# Reading the interface of a minibinder against an acetyltransferase

The target was a Burkholderiales protein described as an N-acetylglutamate synthase and related acetyltransferase, possibly one domain of it.

Target sequence: MTELNMLVRKIFPEELAWANEQYSEINFKLSTESDLIAIAEINGVKAGLGRLCAVDNKAGELGGMFVLPDFRGHAIAANIVDFLLKNSNYSTLYCLAFAHLEVFYKRFGFLPVDETKSVPKEVTDKFLWCRDTYDSSVLLMCREEFFTD

Starting 94-residue minibinder: NIFEKMEELIDKVVEEGEEPSFDELFKLLDELEKKEDFTDEEIEKLEKAASVLEDYLFAVSMDSKVSKKIKKNATELLEGLYKLLEKIEKKRKQ

The two are predicted to dock like this:
Amino acid sequence: MTELNMLVRKIFPEELAWANEQYSEINFKLSTESDLIAIAEINGVKAGLGRLCAVDNKAGELGGMFVLPDFRGHAIAANIVDFLLKNSNYSTLYCLAFAHLEVFYKRFGFLPVDETKSVPKEVTDKFLWCRDTYDSSVLLMCREEFFTD
Amino acid sequence: NIFEKMEELIDKVVEEGEEPSFDELFKLLDELEKKEDFTDEEIEKLEKAASVLEDYLFAVSMDSKVSKKIKKNATELLEGLYKLLEKIEKKRKQ
């Protein structure tokens, strides 16, 4: 039995092209240099991706979750979310999640959006676009980062 | 023993990189759903296995290279796993 060493880190600038090759293959929006992209490595081998994209000065969107097939079952998605949350400076995070992943994201403090809550237009526009584009049901979820409790 | 089968399946996924049989996973979850009581040891084993299965099924459900049927089955398995975990959590509070 070989021990597995996991490291989650920010991408290096030269790795953006590799990340966008992965995102292109799964039909996700490509990232730019302004996105915070995390790579998970297992024994130095790239194993997964996730990202934070700016919505405005106070809000970001967490998404772009992808685990490479050879590395499934190693808690990569969860460790990437932990890394992104730890490295976030946003007071509010949004996630556009397929409905079957709601429980996964709830463990990290994301909840379905309350209709009385103000949501930035960029996020609601993307939510409607996702709902019209994908066959699977999509949820808009939100996490508040308050530095009390 | 259902927990021995569960642990063998998990070990194959984690240590051997084997793709688990979805038919076996459906059977496993069905048997676990029917079980009325769990010991503390059994809950611990289930939670460990659930962590592995969650990550695997999450990834398959998002994989653009697998068939729509495989993604649907992975989604159903993940939903079943979450129902089981919720059942376990409720019983612990009782």

All structures here were modelled, and every effect on binding was a computational judgment of the interface, not a measurement.

The site combined a hydrophobic patch (target Met65, Ala77, Leu101 and Phe104) with a loop running through Arg72 and Gly73. From the binder's third helix, Phe58 rested on the patch and Asp55 hydrogen-bonded to the target backbone from Gly73 to Ala77. The binder's fourth helix lay against target His100 and Val103. Each variant was built on and compared with the template, the best design up to that point.

## E15N+F58K+Y82F

E15N+F58K+Y82F gave a large predicted loss. In the template, binder Glu15 touched target Met1, Phe58 covered the patch, and Tyr82 met target Val103. The variant could not be placed reliably, so its contacts were unknown. Burying a charge is costly, making Lys58 the likeliest culprit.

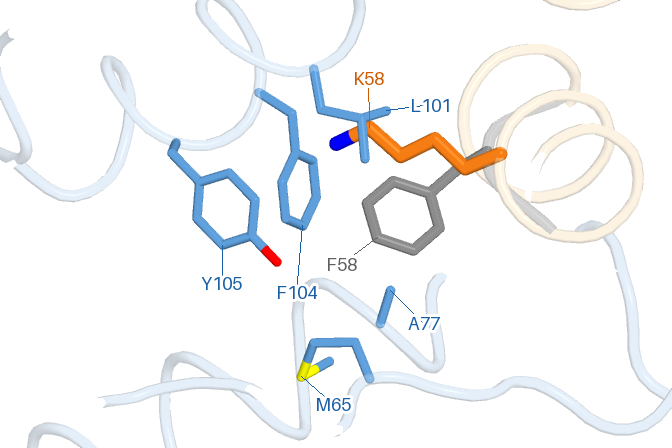
F58K overlaid on the template's pose, with the old side chain gray, the new one orange, and target Met65, Ala77, Leu101, Phe104 and Tyr105 blue. Each close-up shows one of several predicted models, with close polar atoms joined by dashes; the discussion ignores those that don't recur across predictions.

## E54I+S61N+K65M

E54I+S61N+K65M ranked far lower. Binder Glu54 and Lys65 had formed salt bridges with target Arg107 and Glu25, and binder Ser61 a hydrogen bond with target His100. No dependable complex emerged. Isoleucine and methionine cannot pair with charges, so several polar losses may have added up.

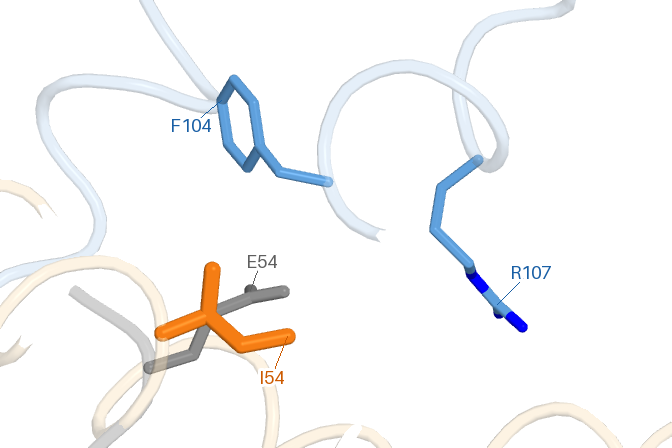
E54I beside target Phe104 and Arg107.

## F58Y+E79S

F58Y+E79S ranked about level with the template and was not kept. Binder Tyr58 held the patch and added a hydrogen bond to target Tyr105, while Ser79 gave up glutamate's contact with target His100. The patch apparently accepted a similar ring, though the extra bond brought the pair no net gain.

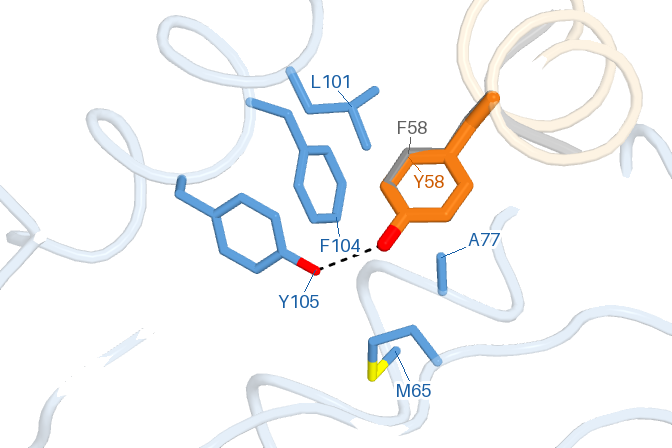
F58Y among target Met65, Ala77, Leu101, Phe104 and Tyr105.

## Y56N+F58W+Y82V

Y56N+F58W+Y82V was predicted to bind worse. It removed the binder tyrosines that had leaned on target Arg72 and Val103 and enlarged the ring on the patch. Its placement was uncertain, leaving both lost packing and crowding by tryptophan as possible causes.

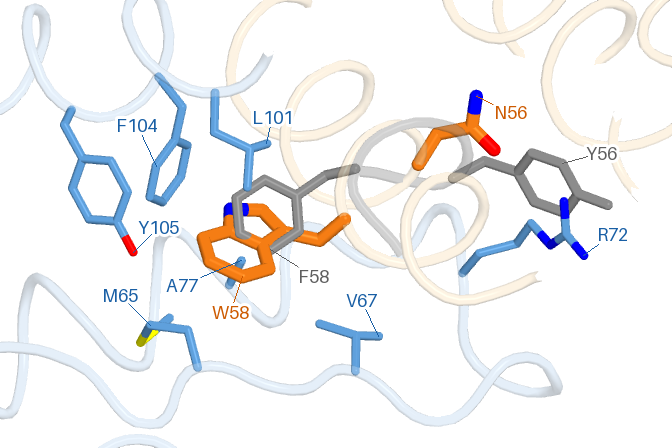
F58W and Y56N with target residues including Met65, Arg72, Leu101 and Phe104.

## A59I+L78F

A59I+L78F was computed to be neutral, so the template stayed. Binder Ile59 extended alanine's contacts with target Val67 and Arg72 to Leu68 and Pro69. Binder Phe78 reached target Val103, where leucine had only grazed His100 and Leu101. The binder shifted, gaining a salt bridge from Glu15 to target Arg72 but losing some of Asp55's contacts, perhaps an even trade.

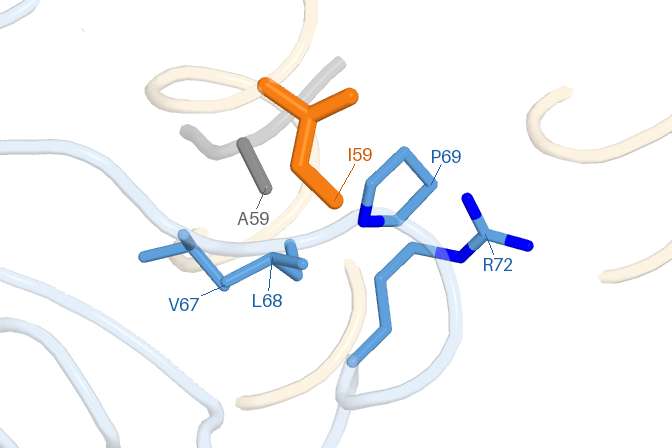
A59I near target Val67, Leu68, Pro69 and Arg72.

## E54D+Y56Q+F58A

E54D+Y56Q+F58A underperformed badly in silico. It shortened the binder acid paired with target Arg107 and removed the rings facing target Arg72 and the patch. No trustworthy pose remained. Alanine cannot fill a phenyl ring's space, which plausibly contributed.

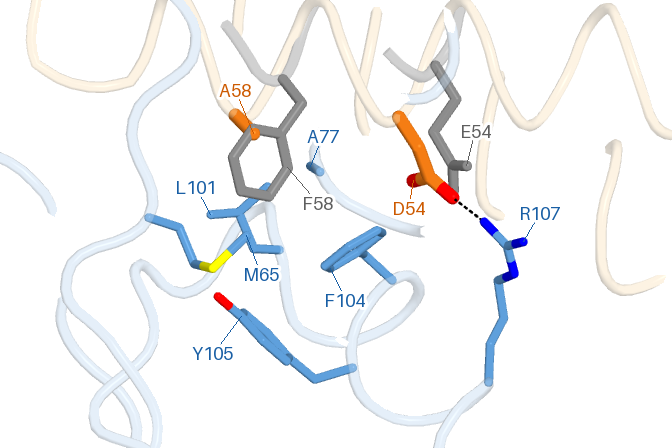
F58A and E54D with target residues including Met65, Leu101, Phe104 and Arg107.

## D55Q+S61L

D55Q+S61L was computed to be strongly unfavorable. Binder Asp55 had sat at the start of a target helix, where exposed backbone NH groups typically suit a short, negative side chain. Glutamine is longer and neutral, and leucine lacks the hydroxyl that binder Ser61 offered target His100. Without a reliable pose, either could have been responsible.

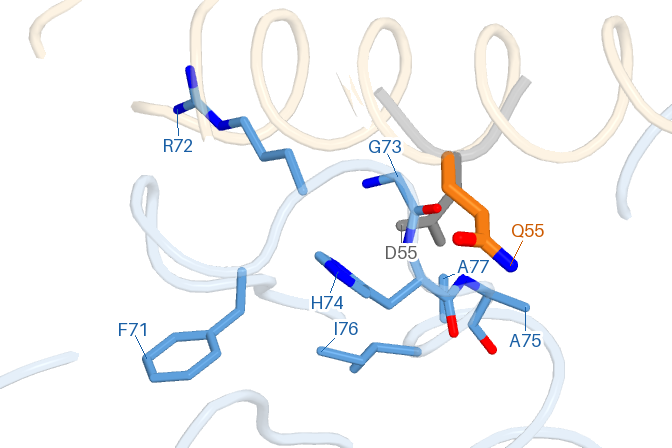
D55Q overlaid on the template's pose beside target Phe71 through Ala77.

## E54S+D55N+Y82E

A predicted loss followed E54S+D55N+Y82E, and the docking was unresolved. Binder Asn55 kept aspartate's size without its charge, Ser54 could not form the salt bridge to target Arg107, and Glu82 put a charge where a ring had met target Val103. Any of these might have hurt.

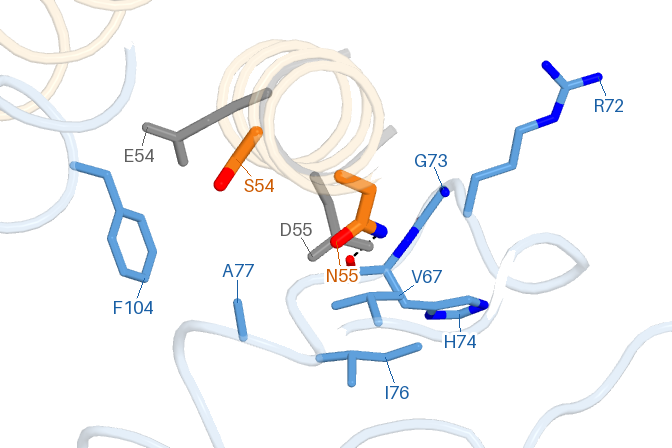
D55N and E54S with target residues including Gly73, His74, Ile76, Ala77 and Phe104.

## F58A+S64Q+Y82H

F58A+S64Q+Y82H ranked lower, with no clear binding mode. Uncovering the patch again seemed a likely cause, although binder Ser64's bond to the backbone of target Glu25 and Tyr82's contact with target Val103 were also at stake.

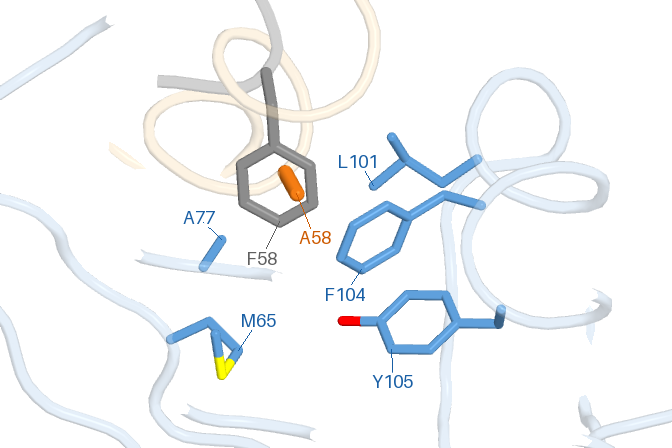
F58A facing target Met65, Ala77, Leu101, Phe104 and Tyr105.

## S61R+E79R

S61R+E79R left predicted binding about unchanged and was set aside. Binder Arg61 exchanged serine's bond to target His100 for one to the Met65 backbone and lay along target Phe28, Phe98 and Leu101. Binder position 79 moved from target His100 to Val103. The pose shifted, and the loss of salt bridges from binder Asp63 and Lys65 may have offset the new contacts.

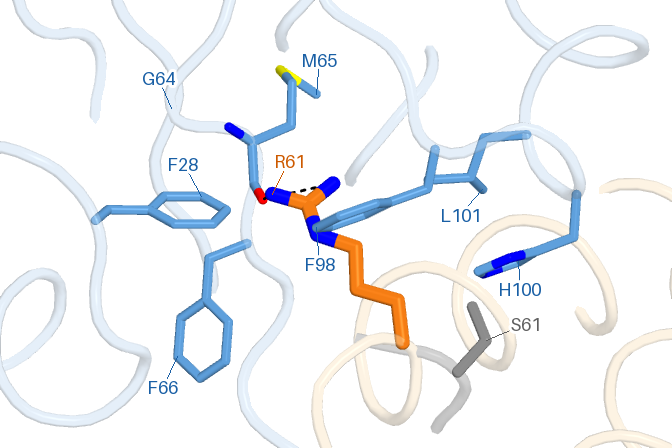
S61R among target residues including Phe28, Met65, Phe98, His100 and Leu101.

## E15Q+D55E+K68N

In silico, E15Q+D55E+K68N underperformed the template. Binder Glu55 kept the charge, but its extra carbon may have spoiled the fit to the target backbone. Binder Lys68 had also paired with target Asp135, and Glu15 had touched target Met1. The new pose was too uncertain to separate these effects.

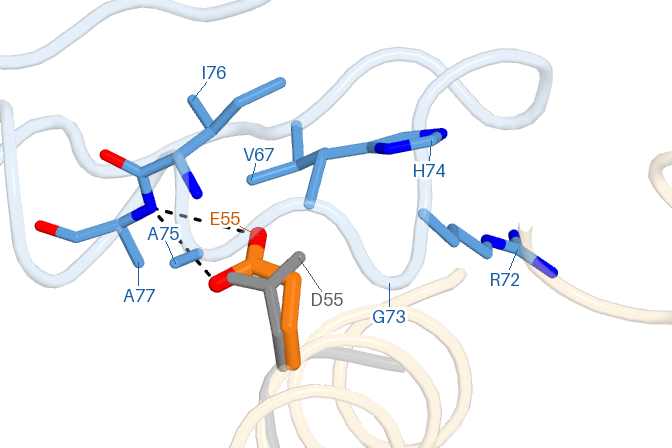
D55E beside target Val67 and Arg72 through Ala77.

## F58Y+M62F+L78F

F58Y+M62F+L78F was computed to be unfavorable and yielded no credible pose. F58Y and L78F had each appeared in neutral variants, casting suspicion on M62F. A rigid ring may have fitted poorly where flexible binder Met62 met target Phe98 and Leu101, or the three larger residues may have been too bulky together.

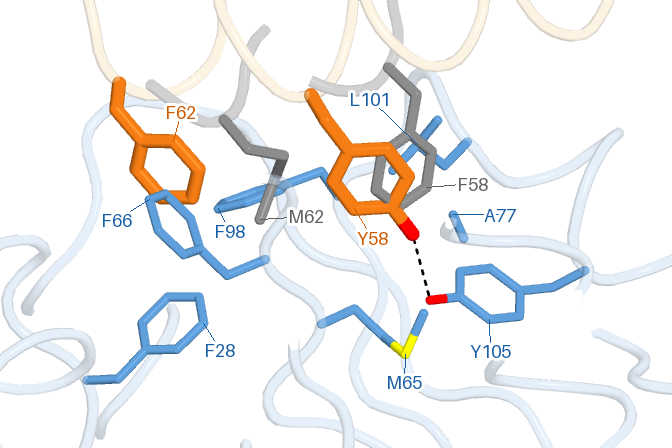
F58Y and M62F with target residues including Phe28, Met65, Phe98, Leu101 and Tyr105.

## V14L+E15S

V14L+E15S made no appreciable predicted difference, leaving the starting design as the template. Binder Leu14 settled against target His74, which valine had only brushed, while Ser15 let go of target Met1 and Asp55 lost one backbone bond. These small changes apparently cancelled or mattered little.

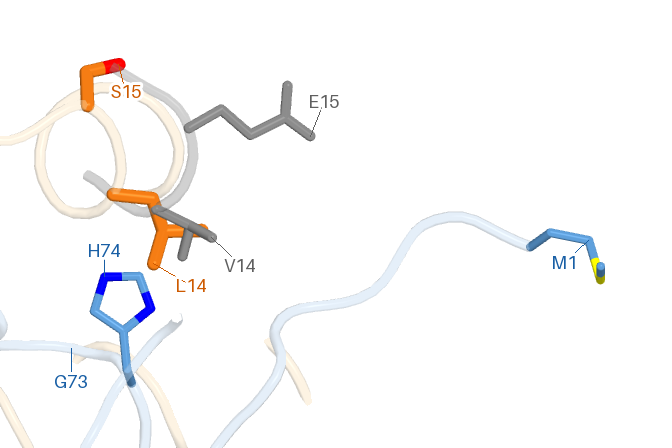
V14L and E15S near target Met1, Gly73 and His74.

## V60T+M62L+E86D

V60T+M62L+E86D produced a large predicted gain and became the template. Binder Leu62 kept methionine's contact with target Phe98, left Leu101, and reached Ile26, Phe28 and Tyr134, a largely aromatic cluster suited to a branched hydrophobic residue. Binder Asp86 formed a salt bridge with target Arg107, whereas Glu86 had lacked a steady partner. Binder Thr60 dropped valine's contact with target Arg72.

The binder also shifted: its Glu15 paired with target Arg72, its Ser51 met target Ala75, and its Glu54 lost the bridge to Arg107. The new packing and charge pairing may both have helped, but no mutation was tested alone.

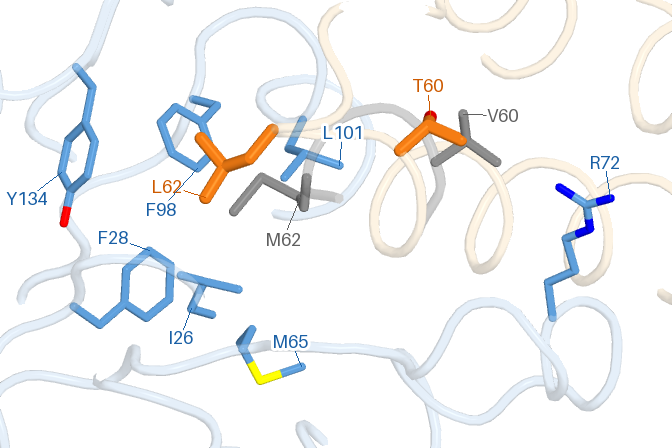
M62L and V60T with target residues including Ile26, Phe28, Arg72, Phe98 and Tyr134.

## D55W+L57G

D55W+L57G was predicted to bind better than the new template, and both mutations were carried forward. Binder Trp55 gave up aspartate's bonds to target Gly73 through Ala77, lying instead against Val67, Pro69 and Arg72 and bonding to the Val67 backbone. Binder Gly57 replaced leucine's packing on target His100 with a hydrogen bond from its own backbone.

Meanwhile, binder Ser51 took up bonds to the backbone of target Gly73 and His74. That handover, plus tryptophan's broad surface, may explain why this variant fared better than those carrying Gln55, Asn55 or Glu55. However, the template and accompanying mutations also differed.

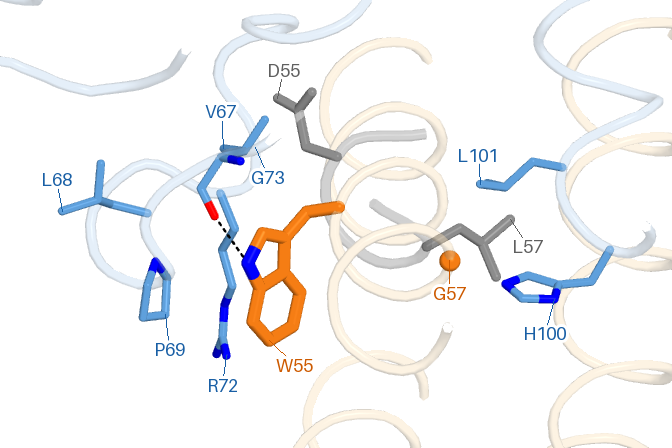
D55W and L57G with target residues including Val67, Pro69, Arg72 and His100.

## S61P+Y82E

S61P+Y82E ranked far lower and was dropped. Binder Ser61 had bonded to target His100 and Ser136, while Tyr82 lay across target Val103, Phe104 and Arg107. The variant had no convincing placement. Proline may have distorted the third helix, and glutamate was probably a poor substitute for the ring.

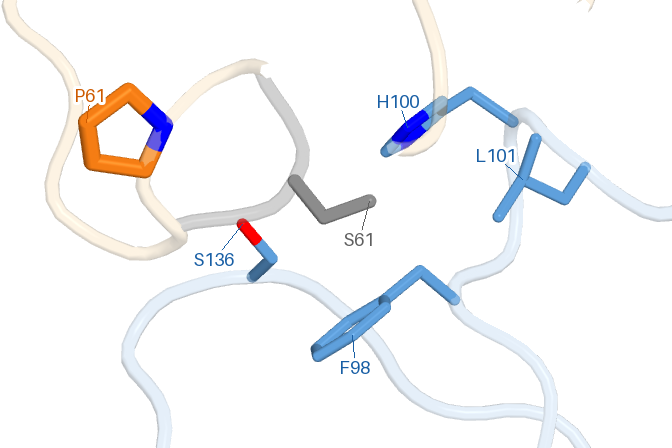
S61P overlaid on the template's pose near target Phe98, His100, Leu101 and Ser136.

## The resulting design

The best design carried D55W+L57G+V60T+M62L+E86D. It ranked far higher than the start, and its interface was predicted with confidence.

Final sequence: NIFEKMEELIDKVVEEGEEPSFDELFKLLDELEKKEDFTDEEIEKLEKAASVLEWYGFATSLDSKVSKKIKKNATELLEGLYKLLDKIEKKRKQ

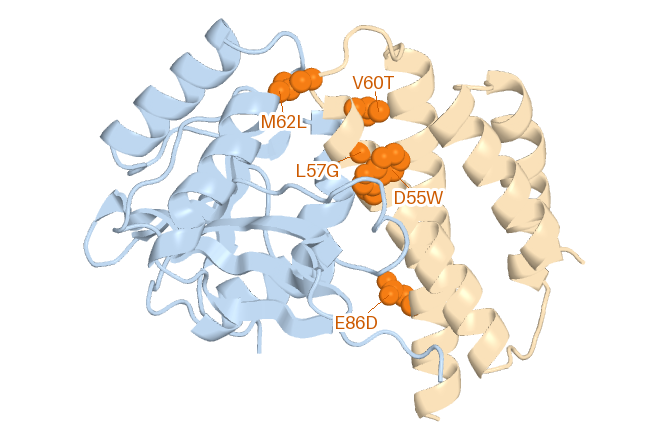
The final complex, with the target pale blue, the binder pale orange, and side chains that differ from the start as orange spheres.

## What this target wants from a binder

The predictions favored a hydrophobic center on the binder: phenylalanine at 58 on the patch, with tyrosine apparently tolerated, and leucine at 62 against target Phe98 and Tyr134. They also favored a short polar side chain bonding to the target backbone around Gly73, first Asp55 and later Ser51, once Trp55 lay against target Val67, Pro69 and Arg72.

Around that center, the preferred binder offered Gly57 and Ser61 to target His100, and Tyr82 to target Val103 and Phe104. Its acids met the target's arginines, Asp11 and Glu15 with Arg72, and Asp86 with Arg107.

The predictions disfavored binders with lysine, alanine or tryptophan at 58, glutamine, asparagine or glutamate at 55, proline, leucine or asparagine at 61, phenylalanine at 62, or replacements of Glu54 or Tyr82. Every variant combined mutations, so each of these preferences remains an inference.